Interviewer: The target is a CheX-like chemotaxis phosphatase domain from an unclassified Helicobacter: MEILQKALLCAIKDTLNVSMIEDKIPLKRAFVSKIRLDSRTFYIATNKALLLKFALDFLNEENPSNDTLIDISKEMANIAIGKAKVLYEESGIVLKLGIPEFIGNKIINNYNKCIGYKSQNMRCSIYEI

The starting design is a 90-residue minibinder: MPSKKEKERRKKLAKKISDLRTLMFKLRRILKMFKEGKIDIKKYKKLYEETLKEIESLKLTEKDYEEYRETGKEYRELVKEMDKVLEENQ

The two are predicted to dock like this:
Amino acid sequence: MEILQKALLCAIKDTLNVSMIEDKIPLKRAFVSKIRLDSRTFYIATNKALLLKFALDFLNEENPSNDTLIDISKEMANIAIGKAKVLYEESGIVLKLGIPEFIGNKIINNYNKCIGYKSQNMRCSIYEI
Amino acid sequence: MPSKKEKERRKKLAKKISDLRTLMFKLRRILKMFKEGKIDIKKYKKLYEETLKEIESLKLTEKDYEEYRETGKEYRELVKEMDKVLEENQ
């Protein structure tokens, strides 16, 4: 989980220039995208406020459609777990990064591990399934 | 097992490639926004050139692109397509 934490925080910092702090309460209803790293499965949950910030600051899109927010949710998963992949590969192993899949705007109740982050009204969480 | 110096080199390169992939997503969004009519050719050119400058600041070498051949190919194909858009809309 430490590499995943570093990867998610780095992804948020690099794209939004926002420093987030740990939030002990898992994000409830959020845009959720699934991605695999080899045999491991992760869900990346991001709330609308975070996705709107990404659209505005990184993409220059002031009024993104719901489909754009879904695309950003999938890309946030790709960026976060992609950065985790490169960190894991420092040990010399090669890992296959899967294709992100949007699985809904929902609550995640079944997971092995979860850690969440917040800054103001922006929230995100990473779940390992 | 690679040496400690080789591990440090691979770490730095891996970070640069990760950053490149993120900037490639930004490029694809710029291209999509233009094709959808959400931005005009003037805005497209500005955003494209600014993002290319960010990519250039990563200082990736030809050897680096050879080590990450698939990403390098995807990047060159994306730039080729985006340059073609500029040529067609002059």

Where do they meet?

Designer: The binder's first helix lies across a mostly helical site, with hydrophobic target residues F54, F58, L59 and V86 and charged ones including E61, D71 and K83. Every structure and outcome here is computed, and nothing rests on a binding measurement.

Interviewer: Each mutant is compared with the parent, the best design so far. What does R to H at position 29 do?

Designer: It gives a large predicted gain and becomes the parent. In the first helix, R29 touches target L59 and forms salt bridges with E61 and D71. Histidine keeps L59, adds T68 and hydrogen-bonds to E61. A compact ring may fit here better than a long charged chain.

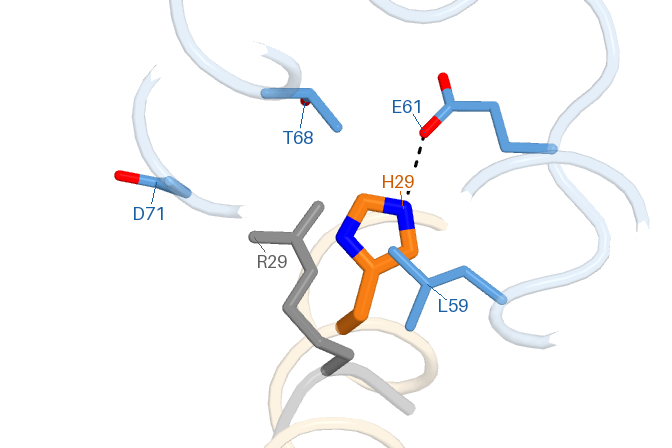
R to H at position 29 near target L59, E61, T68 and D71, with the old side chain gray, the new one orange and target residues blue. These views use one predicted model apiece and draw its polar contacts as dashes; the text follows the consensus of the predictions, so the two can differ.

Interviewer: And A to P at position 14, earlier in that helix?

Designer: No change is predicted, so alanine stays. Either residue only grazes target V86. Binder K11 loses its contacts with target V86 and E90, apparently at little cost.

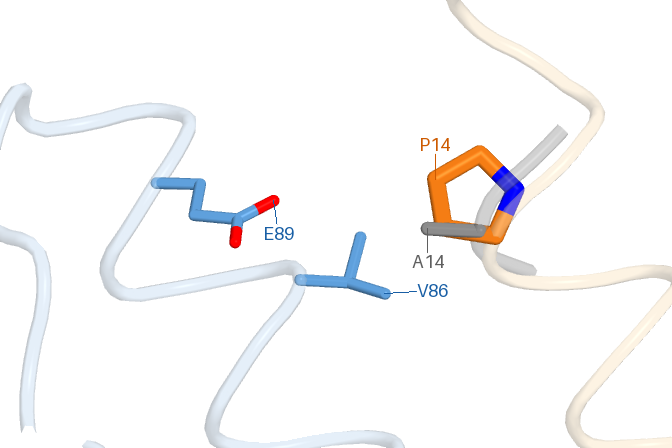
A to P at position 14, with target V86 and E89.

Interviewer: What about F to Y at position 25, mid-helix?

Designer: That is a predicted gain, and it carries forward. F25 sits against target F54, L59, D71, I72 and E75. Tyrosine gives up F54 and I72 but hydrogen-bonds to D71. Its hydroxyl plausibly suits a spot where hydrophobic and acidic residues meet.

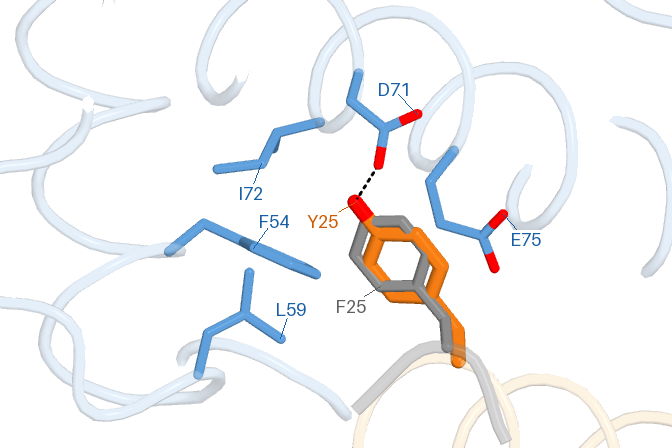
F to Y at position 25, with target F54, L59, D71, I72 and E75.

Interviewer: Suppose we go from Y to H at position 25.

Designer: The predicted loss is large, so tyrosine stays. The mutant has no reliable placement on the target. Histidine may be too short to both cover target L59 and reach D71.

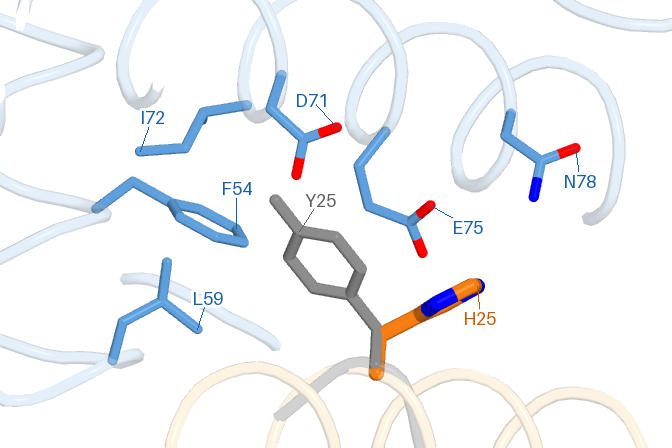
Y to H at position 25, laid onto the parent's pose, with target L59, D71 and E75.

Interviewer: How does K to R at position 15 fare?

Designer: The prediction is level, and lysine remains. Both positive side chains merely brush target V86 from the first helix, so little changes chemically.

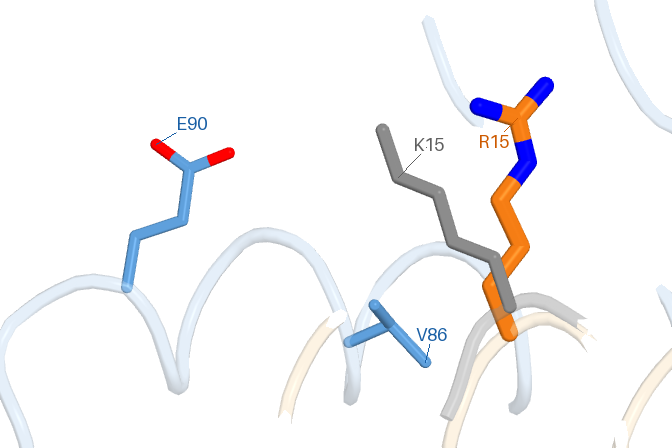
K to R at position 15, with target V86 and E90.

Interviewer: And M to K at position 33, late in that helix?

Designer: It brings a large predicted loss and is dropped. M33 rests against the target's loop residues N60 and E61. Lysine forms a salt bridge with E61 but leaves N60, while binder K38 loses its own bridge to E61 and binder L47 loses N60. The new charge may compete with K38 and unsettle the packing.

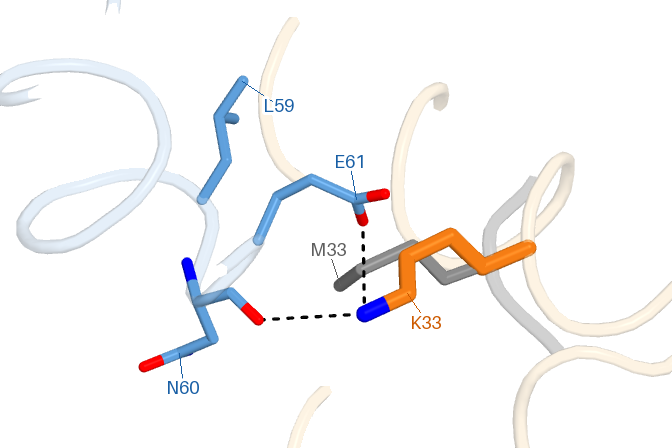
M to K at position 33, with target L59, N60 and E61.

Interviewer: What happens with H to I at position 29?

Designer: A large loss is predicted, so histidine is retained. The complex can no longer be modelled with confidence. Isoleucine cannot make the hydrogen bond to target E61, and its branched shape may fit poorly beside L59.

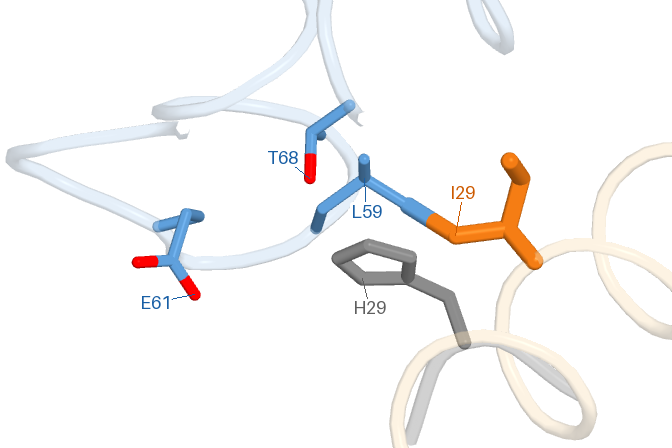
H to I at position 29, with target L59, E61 and T68.

Interviewer: Take these together: A to P at position 14, K to R at position 26 and S to A at position 57.

Designer: They yield a predicted gain, and all enter the parent. P14 still just skims target V86. In the first helix, K26 touches target F58 and L59, whereas arginine keeps F58 and hydrogen-bonds to its backbone. Binder Y25 also regains target F54. Position 57, in the second helix, has no lasting target contact either way. No single mutation can take the credit.

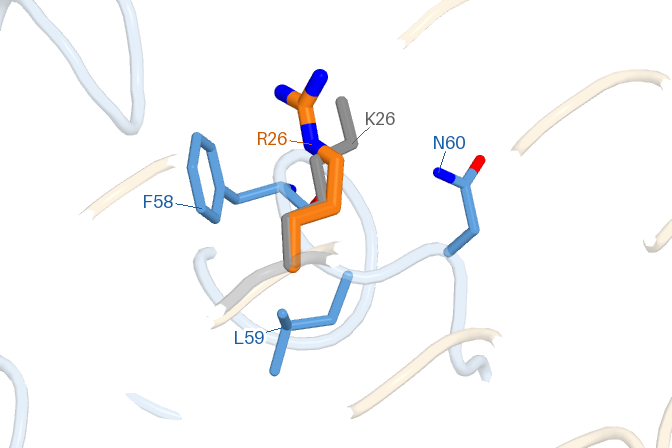
K to R at position 26, with target F58, L59 and N60.

Interviewer: What about Y to F at position 25 in this parent?

Designer: The result is a predicted loss, so tyrosine stays. Phenylalanine keeps the ring's contacts and adds target I72, but cannot hydrogen-bond to D71. Even a new salt bridge from binder K32 to D71 does not compensate. Both directions of this swap point to the hydroxyl.

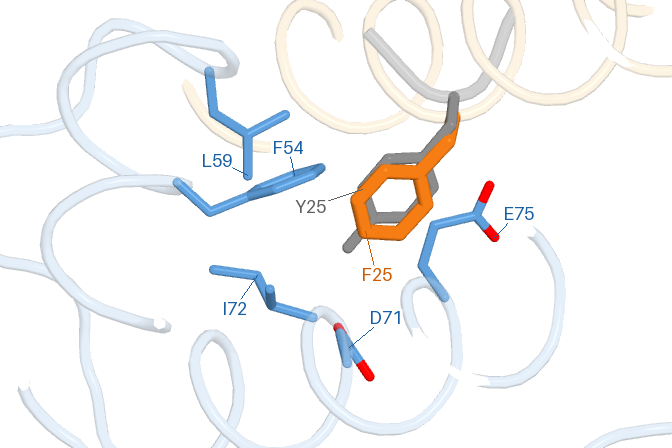
Y to F at position 25, with target F54, L59, D71, I72 and E75.

Interviewer: And reversing a charge, K to D at position 15?

Designer: It is predicted to be neutral and is not kept. K15 lies near the target's positive K83, and aspartate turns that pairing into a salt bridge. Water may screen these charges enough to blunt the difference.

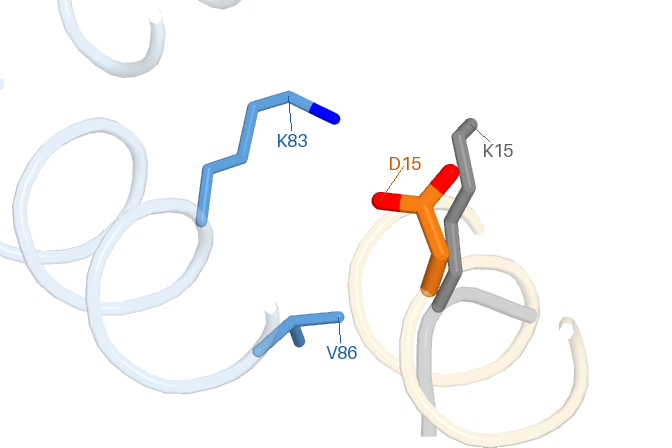
K to D at position 15, with target K83 and V86.

Interviewer: What does R to K at position 26 do alone?

Designer: Neither gain nor loss is predicted, so arginine remains. Lysine loses the backbone hydrogen bond to target F58 but lies against F58 and L59, and binder Y25 leaves target F54. That bond therefore seems dispensable, and the contacts leave the earlier combined gain unexplained.

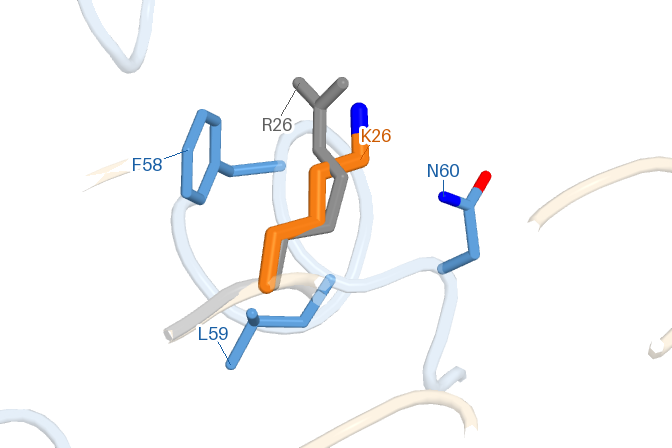
R to K at position 26, with target F58, L59 and N60.

Interviewer: In the second helix, how about L to V at position 47?

Designer: That comes out as a predicted loss, and leucine stays. L47 leans on target N60, which the shorter valine hardly reaches. Length seems to matter for supporting that loop.

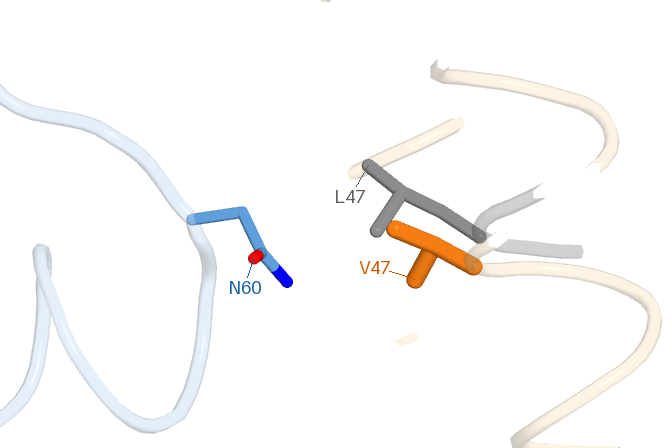
L to V at position 47, with target N60.

Interviewer: Now combine Y to W at position 25, R to Y at position 26 and K to R at position 38.

Designer: The mutant suffers a large predicted loss, and none is kept. In the parent, Y25 bonds to target D71, R26 to the F58 backbone, and K38, in a binder loop, pairs with E61. The mutant finds no dependable docking position. Bulky neighbouring rings might crowd the site, but the blame cannot be assigned.

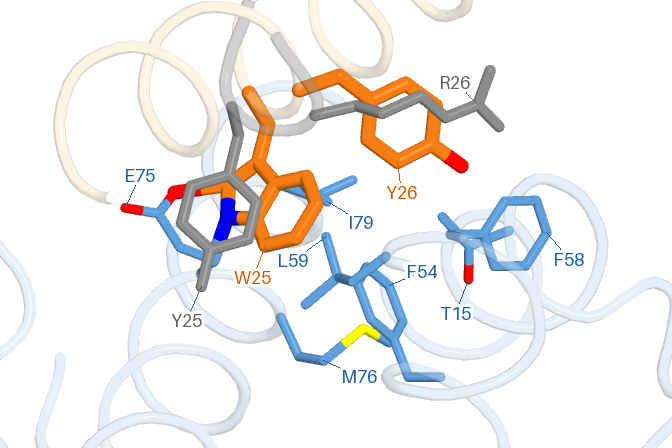
Y to W at position 25 and R to Y at position 26, with target F54, F58, L59, E75 and I79.

Interviewer: What about S to H at position 18, in the first helix?

Designer: We get a predicted gain and a new parent. Serine scarcely meets target K83. Histidine nestles against I79, G82, K83 and V86 and hydrogen-bonds to the backbone of I79 and K83. Since G82 has no side chain, it probably leaves room for the ring. Binder P14 and K15 also settle against target E89 and V86 respectively, though binder D19 loses its salt bridge with target K83.

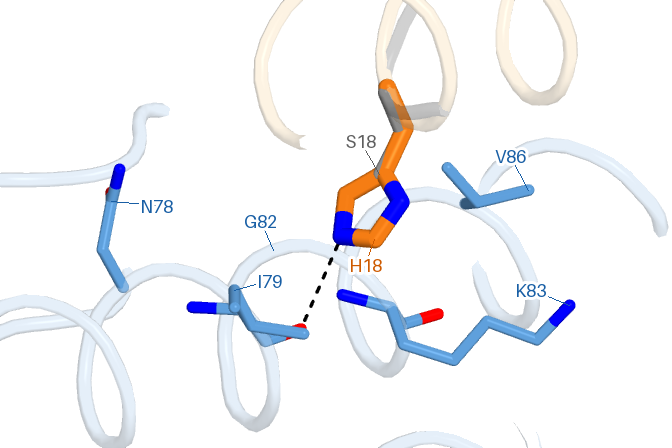
S to H at position 18, with target I79, G82, K83 and V86.

Interviewer: And H to Q at position 29?

Designer: The model gives a large predicted loss, so histidine stays. No trustworthy arrangement emerges to replace its contacts with target L59 and E61. Glutamine can hydrogen-bond too, so polarity alone seems insufficient. With arginine and isoleucine also poorer, the ring's shape likely matters.

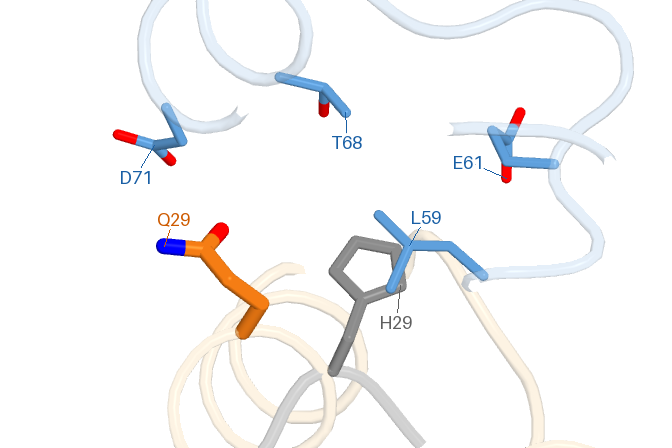
H to Q at position 29, with target L59, E61, T68 and D71.

Interviewer: With H18 in the binder, what does R to K at position 26 do?

Designer: Again the predicted outcome is unchanged, and arginine is kept. Lysine trades the bond to the target's F58 backbone for contact with L59, and binder Y25 slips off target F54. Either long side chain appears able to cover F58.

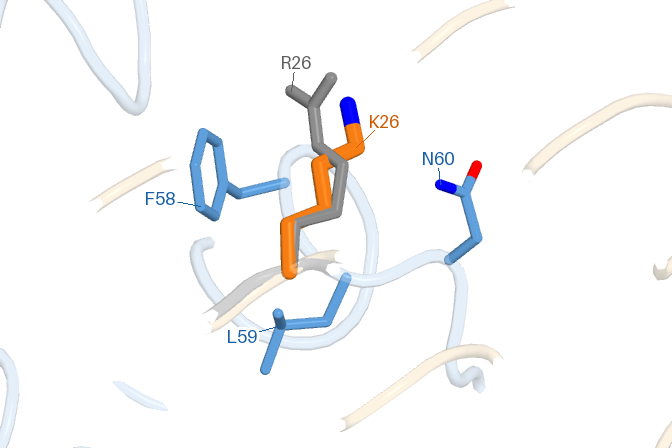
R to K at position 26, with target F58, L59 and N60.

Interviewer: And K to E at position 15?

Designer: The prediction is a tie, leaving lysine in place. Glutamate keeps the contact with target V86 and forms a salt bridge with K83, but sits near the negative E90. Given the arginine and aspartate results, charge seems to matter little here.

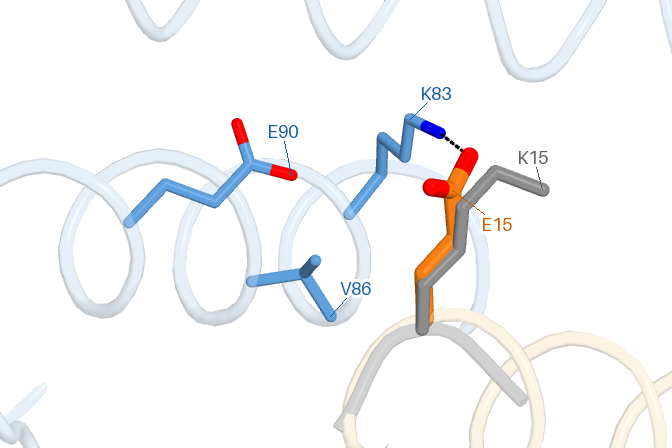
K to E at position 15, with target K83, V86 and E90.

Interviewer: Which design is best overall?

Designer: The one carrying P14, H18, Y25, R26, H29 and A57, which shows a large predicted gain over the start and a confidently modelled interface: MPSKKEKERRKKLPKKIHDLRTLMYRLRHILKMFKEGKIDIKKYKKLYEETLKEIEALKLTEKDYEEYRETGKEYRELVKEMDKVLEENQ

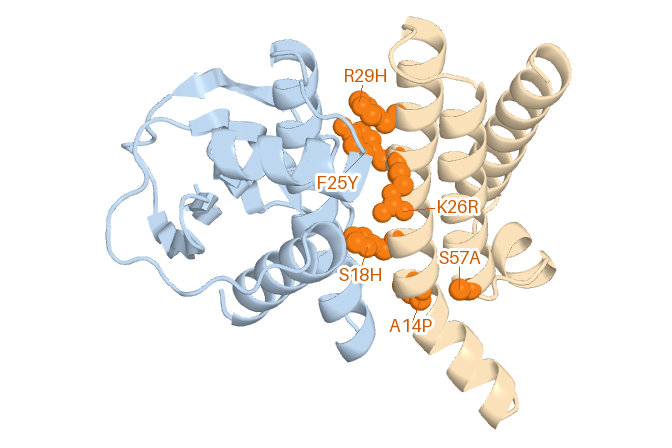
The final complex, with the target pale blue, the binder pale orange and side chains that differ from the start as orange spheres.

Interviewer: So what does this target want from a binder?

Designer: The predictions favor rings that both pack and hydrogen-bond, spaced along one helix. That means histidine at 18 against target I79, G82 and K83, tyrosine at 25 between L59 and D71, and histidine at 29 between L59 and E61. Binder T22 and either arginine or lysine at 26 cover target F58. At the target's N60 and E61 loop, they favor methionine at 33 and leucine at 47, with binder K38 supplying a salt bridge.

Positions 14 and 15 tolerate the mutations tried. The predictions argue against histidine or phenylalanine at 25, arginine, isoleucine or glutamine at 29, lysine at 33, valine at 47, and the combination of W25, Y26 and R38. An added salt bridge is no guarantee of a predicted gain here, where close fit and well-placed hydrogen bonds appear to count for more.